A nanobody against an NADPH-dependent FMN reductase-like protein

The target is an NADPH-dependent FMN reductase-like domain-containing protein from Alphaproteobacteria.

Target sequence: MLKLNVITVSTRPTRIGPVIANWFVEYASNEFKDIFDVKNIDLLDFNLPVFNEPKHPRFGEYVNEETKVWSKCVDSADAYVFVTPEYNYGPPPSFVNALTYLASEWHYKPASFVSYGGVSGGLRGVQMEKLLLTTFRVVPIFEAVPIPMVSEHINDGVFLPKEIHIQSAKNMIPELAKWANALKVMRIKE

Starting nanobody, numbered sequentially rather than by an antibody scheme: QVQLVESGGGLVQAGGSLRLSCAASGRTDKIFAMGWFRQAQGKEREFVATIYLNVDYTYYTNSVKGRFTISRDDATNTVYLQMNSLKPEDTAIYYCAAPAKGSTGSSRSEERYGYWGQGTQVTVSS

Co-folded model of the target and the binder:
Amino acid sequence: MLKLNVITVSTRPTRIGPVIANWFVEYASNEFKDIFDVKNIDLLDFNLPVFNEPKHPRFGEYVNEETKVWSKCVDSADAYVFVTPEYNYGPPPSFVNALTYLASEWHYKPASFVSYGGVSGGLRGVQMEKLLLTTFRVVPIFEAVPIPMVSEHINDGVFLPKEIHIQSAKNMIPELAKWANALKVMRIKE
Amino acid sequence: QVQLVESGGGLVQAGGSLRLSCAASGRTDKIFAMGWFRQAQGKEREFVATIYLNVDYTYYTNSVKGRFTISRDDATNTVYLQMNSLKPEDTAIYYCAAPAKGSTGSSRSEERYGYWGQGTQVTVSS
Repeated sequence: MLKLNVITVSTRPTRIGPVIANWFVEYASNEFKDIFDVKNIDLLDFNLPVFNEPKHPRFGEYVNEETKVWSKCVDSADAYVFVTPEYNYGPPPSFVNALTYLASEWHYKPASFVSYGGVSGGLRGVQMEKLLLTTFRVVPIFEAVPIPMVSEHINDGVFLPKEIHIQSAKNMIPELAKWANALKVMRIKE
Repeated sequence: QVQLVESGGGLVQAGGSLRLSCAASGRTDKIFAMGWFRQAQGKEREFVATIYLNVDYTYYTNSVKGRFTISRDDATNTVYLQMNSLKPEDTAIYYCAAPAKGSTGSSRSEERYGYWGQGTQVTVSS
């Protein structure tokens, strides 16, 4: 069974990322339980300061416990779904920071996005996130779940999906698994 | 609204063992890690061990490595501290703790933790 980390990347106090992630994790866990063991990962829980490791991550020689916990979390996954807003048309700073901390843990794993925002649905930020991910040998796939006008779909702290959101997730998750199986063969186990 | 309750403390001779338990209740869906701290009489409370619940990762203060093991039971929301080869200097009140969402600081630091149990006494006689 493949391991899927659904990662909420926003960390600001009034964020809505966890609300969106809760829906996607529940949907994926209920509808695709035979394909993925789905983990709900909140980047805020890892309390990563601005990158502060003394050695380049390529060496895998981390000194901080926070880094080691994050390393274990990322390394254990076969695939990622980033639950992400866009800030100033780009990624949240926390996303960039979390990527920067590690190296080989990311390699040869596919990723997709559940993005959200106003008119853009967070898609401008996603394009920059895809660019960054390729430098870590992550494969961003075509299928994704954009959520434009996200505030219209939140009632009392619960995300209420429309058919378009559900269909996008239904299309994405099987493709993510297909890529995860293919890329798993490419990983060098040390 | 997380409640933590320790149990399993007591008196033991040097070289002996005890197992501490920490049961979590309330909003346990918000707990992503649990840890143990201890406070000897007249000393500051110090970090002992932490386990991350959604990442199978544990770590310990140096003085207990190889002697203490932190573990969990997912079915009961309970974390255990197995203390072997106990020494008189392990005598302390042991506290279970969990980080608050959004807290900052090192996982070895008290300020990271927003939820605390009442403590359980461990006394190791020579």

All structures and binding effects described here are computed predictions, not measurements.

Q: The binder's Ala100, in CDR3, has no lasting contact with the target, and Thr104 only grazes the target's Asn47. Should the A100L+T104S variant be considered a predicted downgrade from the starting design?

A: No, it is essentially a lateral move, and the starting design stays. Leu100 finds no partner and Ser104 still only grazes Asn47. The binder's Ser103 gains a backbone hydrogen bond to Asn47, with no evident net benefit.

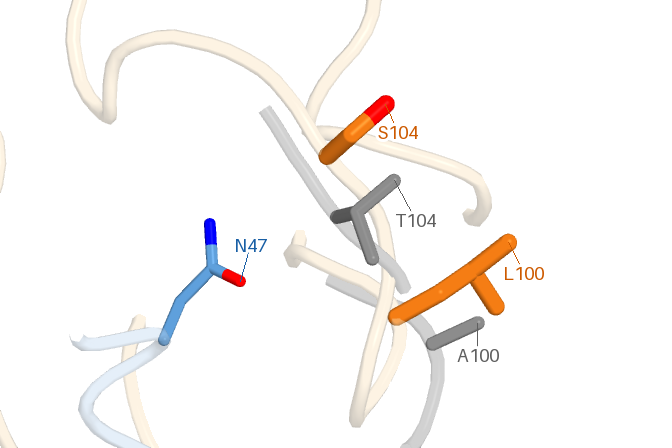
A100L+T104S beside the target's Asn47, with old side chains in gray, new ones in orange and target residues in blue. The close-ups each come from a single predicted structure, whose polar contacts are dashed; some don't hold up in repeat predictions, and the text doesn't count them.

Q: In CDR2, Tyr52 rests against the target's Val69, while Ser103 in CDR3 brushes Asn47. Does Y52I+S103L weaken the predicted interaction?

A: Yes, greatly, and the variant is dropped. It cannot be placed reliably on the target. Isoleucine may be a poor substitute for a flat ring, or leucine too greasy beside Asn47; either could be responsible.

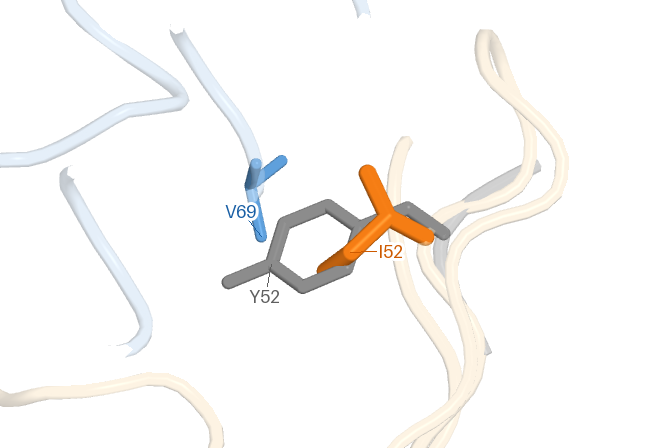
Y52I, superimposed on the earlier pose, with the target's Val69.

Q: Pro99 in CDR3 makes no stable contact, and Thr104 grazes the target's Asn47. A quick check on P99I+T104S: predicted gain, loss or wash?

A: Gain, and this becomes the best design so far. Ile99 stays clear of the target, but Ser104 and the backbone of Ser103 both hydrogen-bond to Asn47. The binder shifts, bringing its Phe32 against the target's Phe46. Its Tyr52 takes over the hydrogen bond to Glu65 from Tyr57, while Tyr59 leaves Glu65 and Lys101 loses a salt bridge to Asp42. Since T104S brought no gain alongside A100L, removing the rigid proline may help the loop settle, though neither mutation is tested alone.

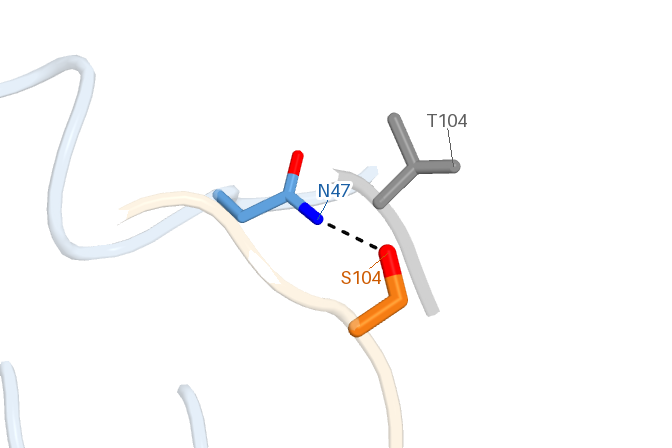
T104S with the target's Asn47.

Q: The binder's Tyr57, in CDR2, lies across Lys68, Val69 and Lys72 on a target helix, and Ser104 hydrogen-bonds to Asn47. Does Y57W+S104L push the predicted affinity up or down?

A: Far down, so neither mutation is kept. No dependable binding mode emerges. Tryptophan may be too broad for the spot, and leucine has no hydroxyl to offer Asn47.

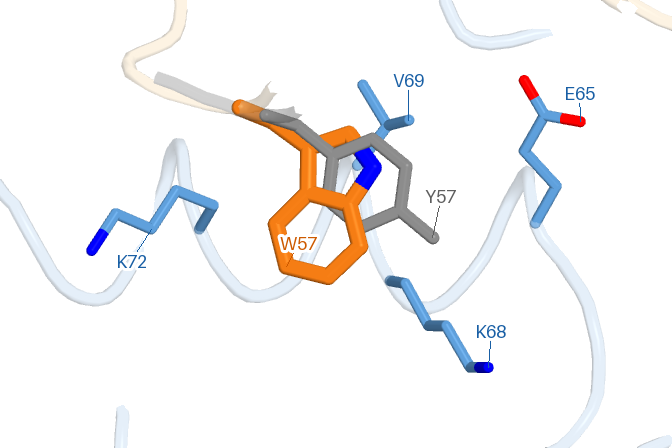
Y57W with the target's Glu65, Lys68, Val69 and Lys72.

Q: Phe32 in CDR1 sits against the target's Asp45 and Phe46, while Arg112 in CDR3 just reaches Glu65. Is F32Y+R112G a predicted downgrade from the best design so far?

A: Yes, a severe one, and it is discarded. The placement of the binder becomes uncertain. The added hydroxyl might crowd a snug contact, while glycine removes a positive charge near an acidic surface and may loosen the loop.

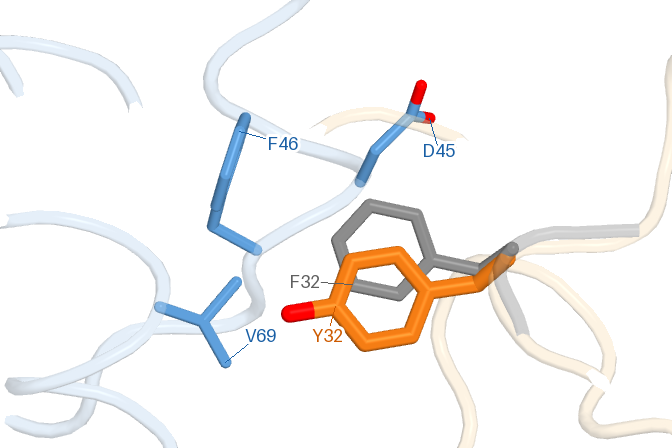
F32Y, superimposed on the earlier pose, with the target's Asp45, Phe46 and Val69.

Q: Val55 in CDR2 nestles among the target's Phe46, Val69, Lys72 and Cys73. Does V55Y weaken the modelled interaction?

A: Yes, sharply, so valine stays. Tyr55 still touches Phe46 and Cys73 but loses Val69 and Lys72. This single mutation suggests a small, largely hydrophobic hollow that a valine fills and a large ring cannot fit.

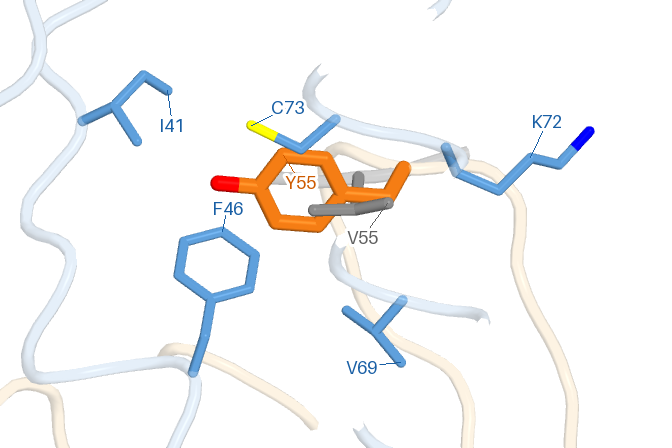
V55Y with the target's Ile41, Phe46, Val69, Lys72 and Cys73.

Q: In CDR2, Thr50 has no lasting contact, and Asp56 lies at the edge of the target's Lys72. Is T50G+D56N a predicted gain, loss or wash?

A: A large loss, and it is set aside. The complex can no longer be modelled with confidence, which such slight contacts do not explain. Glycine might undermine the support for CDR2, or the aspartate's charge might matter near the lysine.

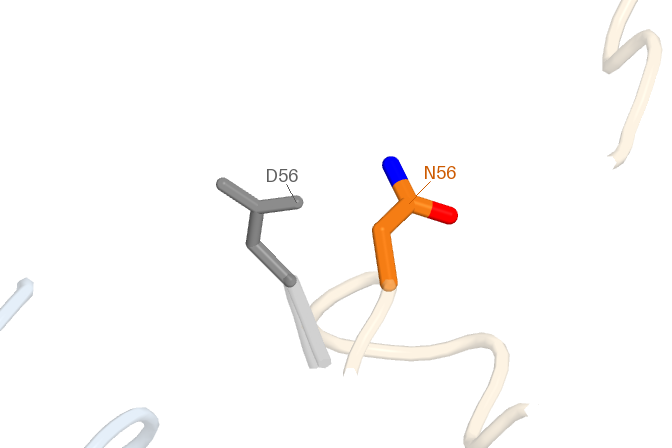
D56N, with no target residue close enough to be drawn.

Q: The binder's Tyr57 covers the target's Lys68, Val69 and Lys72, and Ser103 bonds to Asn47 through its backbone. Which way does Y57D+S103R move the predicted affinity?

A: Steeply down, and the variant is dropped, having no reliable docking position. Aspartate might seem a good match for two lysines, but it gives up the ring that covers their hydrocarbon stems and Val69. A bulky Arg103 could also be at fault.

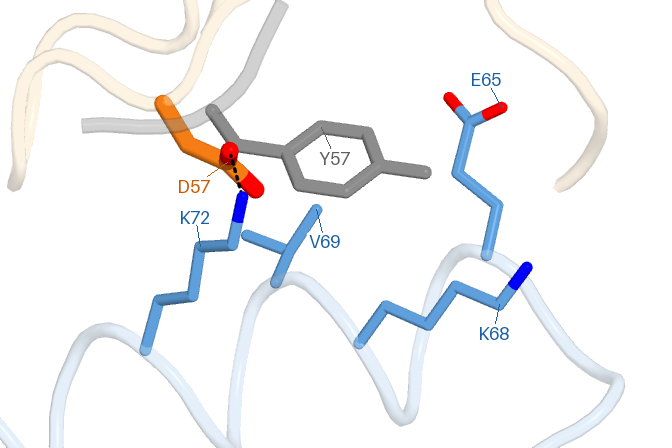
Y57D with the target's Glu65, Lys68, Val69 and Lys72.

Q: Ser107 in CDR3 hydrogen-bonds to the target's Glu65 through both side chain and backbone. Should S107T count as a predicted downgrade?

A: No, it is about level, and the best design so far is unchanged. Thr107 lets go of Glu65, while the binder's Ser103 loses its bond to Asn47 and Lys101 stops leaning on Asp45. In apparent compensation, Tyr59 returns to Glu65, and the backbones of Gly102 and Gly105 bond to the target's Asp45 and Asn47, respectively.

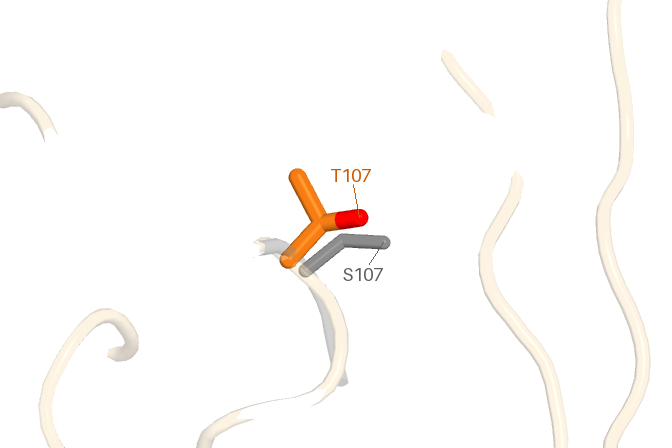
S107T, with the old binder superimposed on the new pose and no target residue close enough to be drawn.

Q: The binder's Phe32 contacts the target's Asp45 and Phe46, and Ser107 bonds to Glu65. Does F32R+S107K weaken the predicted interaction?

A: Yes, drastically, and neither is kept. Positive charges look attractive beside these acids, yet no trustworthy arrangement results. Losing the aromatic contact with Phe46 is a plausible cause, although the long Lys107 may contribute.

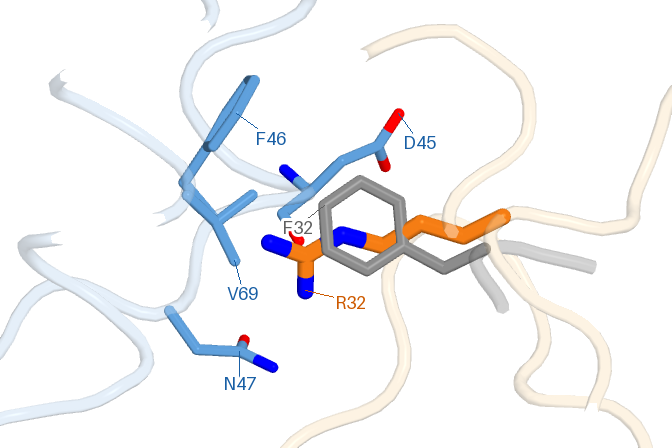
F32R with the target's Asp45, Phe46, Asn47 and Val69.

Q: In CDR3, Gly105 skims the target's Glu66 and Arg112 skims Glu65. What is the prediction for G105A+R112E: gain, loss or wash?

A: Loss, so it is not carried forward. Ala105 only brushes Asn47, Glu65 and Glu66, and Glu112 holds on to nothing. Reversing the charge near an acidic patch may be unfavorable, and alanine may restrict a turn that glycine makes easily.

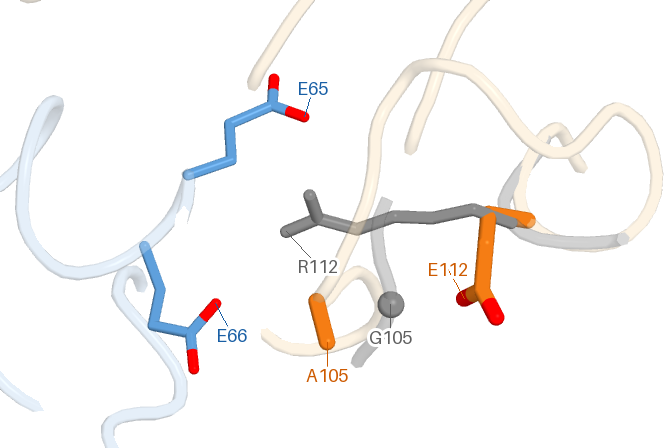
G105A+R112E with the target's Glu65 and Glu66.

Q: The binder's Thr50 has no stable contact, while Lys101 in CDR3 lies against the target's Asp45 and forms a salt bridge with it. Does T50V+K101S send the predicted affinity up or down?

A: Far up, making this the best design so far. Val50 stays off the target, and Ser101 hydrogen-bonds to Asp45. The binder shifts again: its Gly102 backbone also bonds to Asp45, and Tyr57 and Tyr59 regain Glu65. Its Tyr52 and Ser107 give up bonds to Glu65, as Ser103 does to Asn47. A short serine may let the backbone approach Asp45 more closely, while valine may firm up the nanobody itself; their shares cannot be separated.

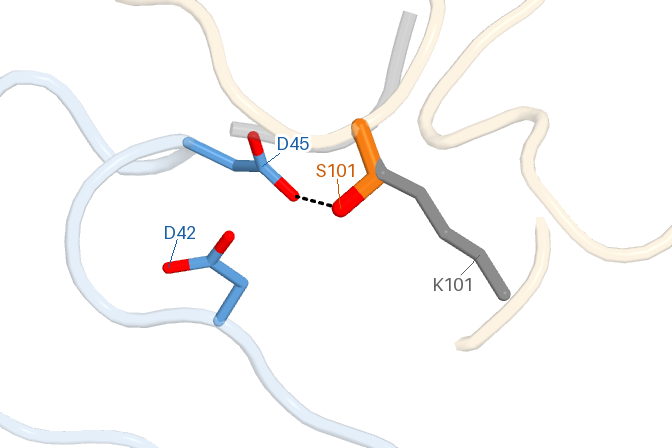
K101S with the target's Asp42 and Asp45, the old binder superimposed on the new pose.

Q: The binder's Ser107 now has no lasting contact with the target. In this setting, is S107T a predicted downgrade?

A: No, an upgrade, and it joins the best design so far. Thr107 makes no lasting contact either, so the interface does not explain the gain. Its branched side chain may steady the loop, and this time there are no bonds to the target's Glu65 to sacrifice.

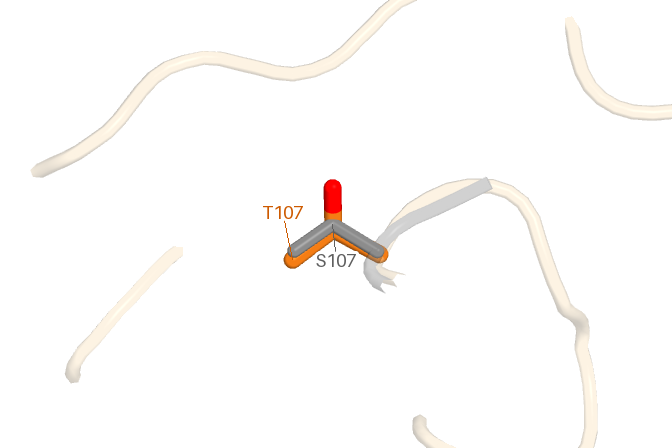
S107T, with no target residue near enough to be drawn.

Q: The binder's Val55 fills the hollow formed by the target's Phe46, Val69, Lys72 and Cys73, and Arg108 in CDR3 forms a salt bridge with Glu66. Does V55T+R108L weaken the modelled interaction?

A: Yes, it does, and the variant is dropped. Thr55 keeps Lys72 and Cys73 but loses Phe46 and Val69, and Leu108 has no partner. Threonine has valine's shape but is probably too polar here, though the lost salt bridge could matter as much.

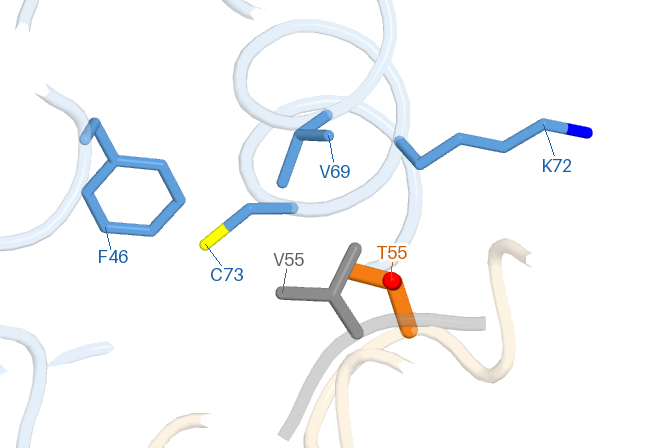
V55T with the target's Phe46, Val69, Lys72 and Cys73.

Q: The binder's Ser103 now makes a backbone hydrogen bond to the target's Asp45. Is S103T a predicted gain, loss or wash?

A: Wash, so serine stays. Thr103 makes the same bond, and because it comes from the backbone, an extra methyl group probably matters little.

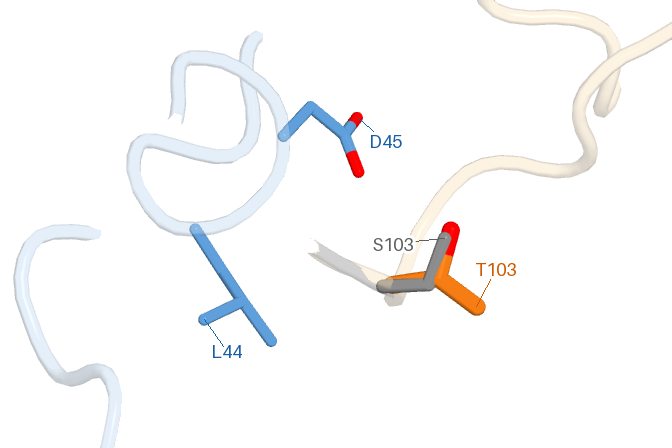
S103T with the target's Leu44 and Asp45.

Q: The binder's Gly105 hydrogen-bonds through its backbone to the target's Asn47. Does G105S push the predicted affinity up or down?

A: Far down, and glycine stays. Ser105 still bonds to Asn47, but the binder loses the hydrogen bonds from Lys30 to the target's Asn22 and from Ser103 to Asp45, along with the contact of Ser104 with Leu44. The loop seems to need glycine's small size or flexibility, which also fits the earlier loss with the variant containing alanine here.

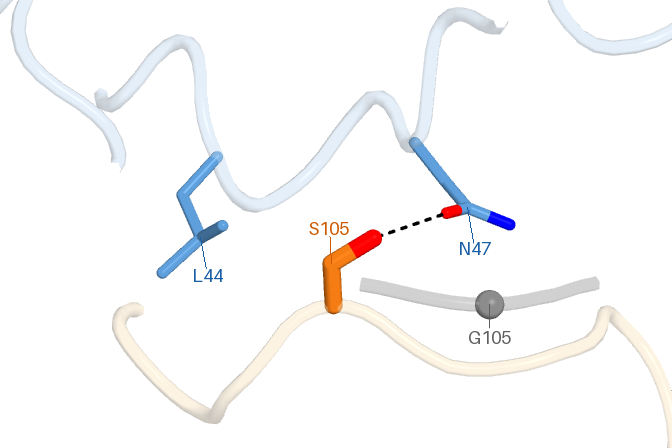
G105S with the target's Leu44 and Asn47, the old binder superimposed on the new pose.

The best design overall carries T50V+P99I+K101S+T104S+S107T. It has a confidently modelled interface and is predicted to bind far better than the starting nanobody.

Final sequence: QVQLVESGGGLVQAGGSLRLSCAASGRTDKIFAMGWFRQAQGKEREFVAVIYLNVDYTYYTNSVKGRFTISRDDATNTVYLQMNSLKPEDTAIYYCAAIASGSSGSTRSEERYGYWGQGTQVTVSS

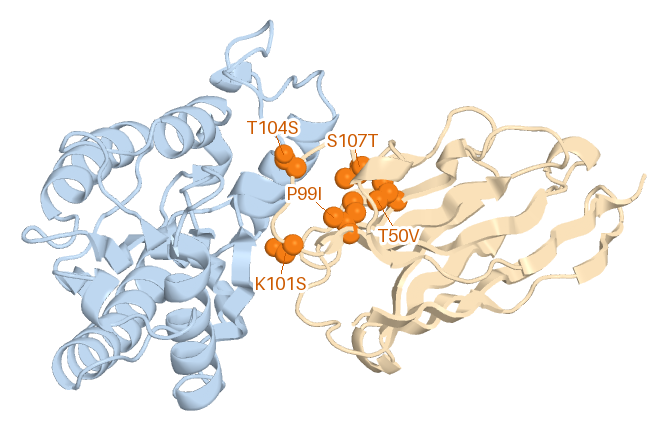
The final complex, with the target in pale blue, the binder in pale orange and side chains that differ from the start as orange spheres.

On this target, the predictions favor a compact hydrophobic residue at binder position 55, in the hollow by the target's Phe46, Val69, Lys72 and Cys73. They favor keeping the aromatic residues around it: Phe32 against Asp45 and Phe46, Tyr52 against Val69, Tyr57 across Lys68, Val69 and Lys72, and Tyr59 against Glu65.

In CDR3, they favor small residues from 101 to 105, especially Gly105, which let hydroxyl and backbone groups reach the target's Asp45 and Asn47. The binder's Arg108 pairs with Glu66, and Arg112 bonds to the backbone of Asp45. Away from the target, Val50, Ile99 and Thr107 accompany the gains, although only Thr107 is tested alone.

The clearest things to avoid are a large ring at binder position 55 and a side chain at 105. Paired mutations also argue, less directly, against bulk at 103 or 104, removing either arginine, and trading an aromatic contact for a charge that merely looks complementary.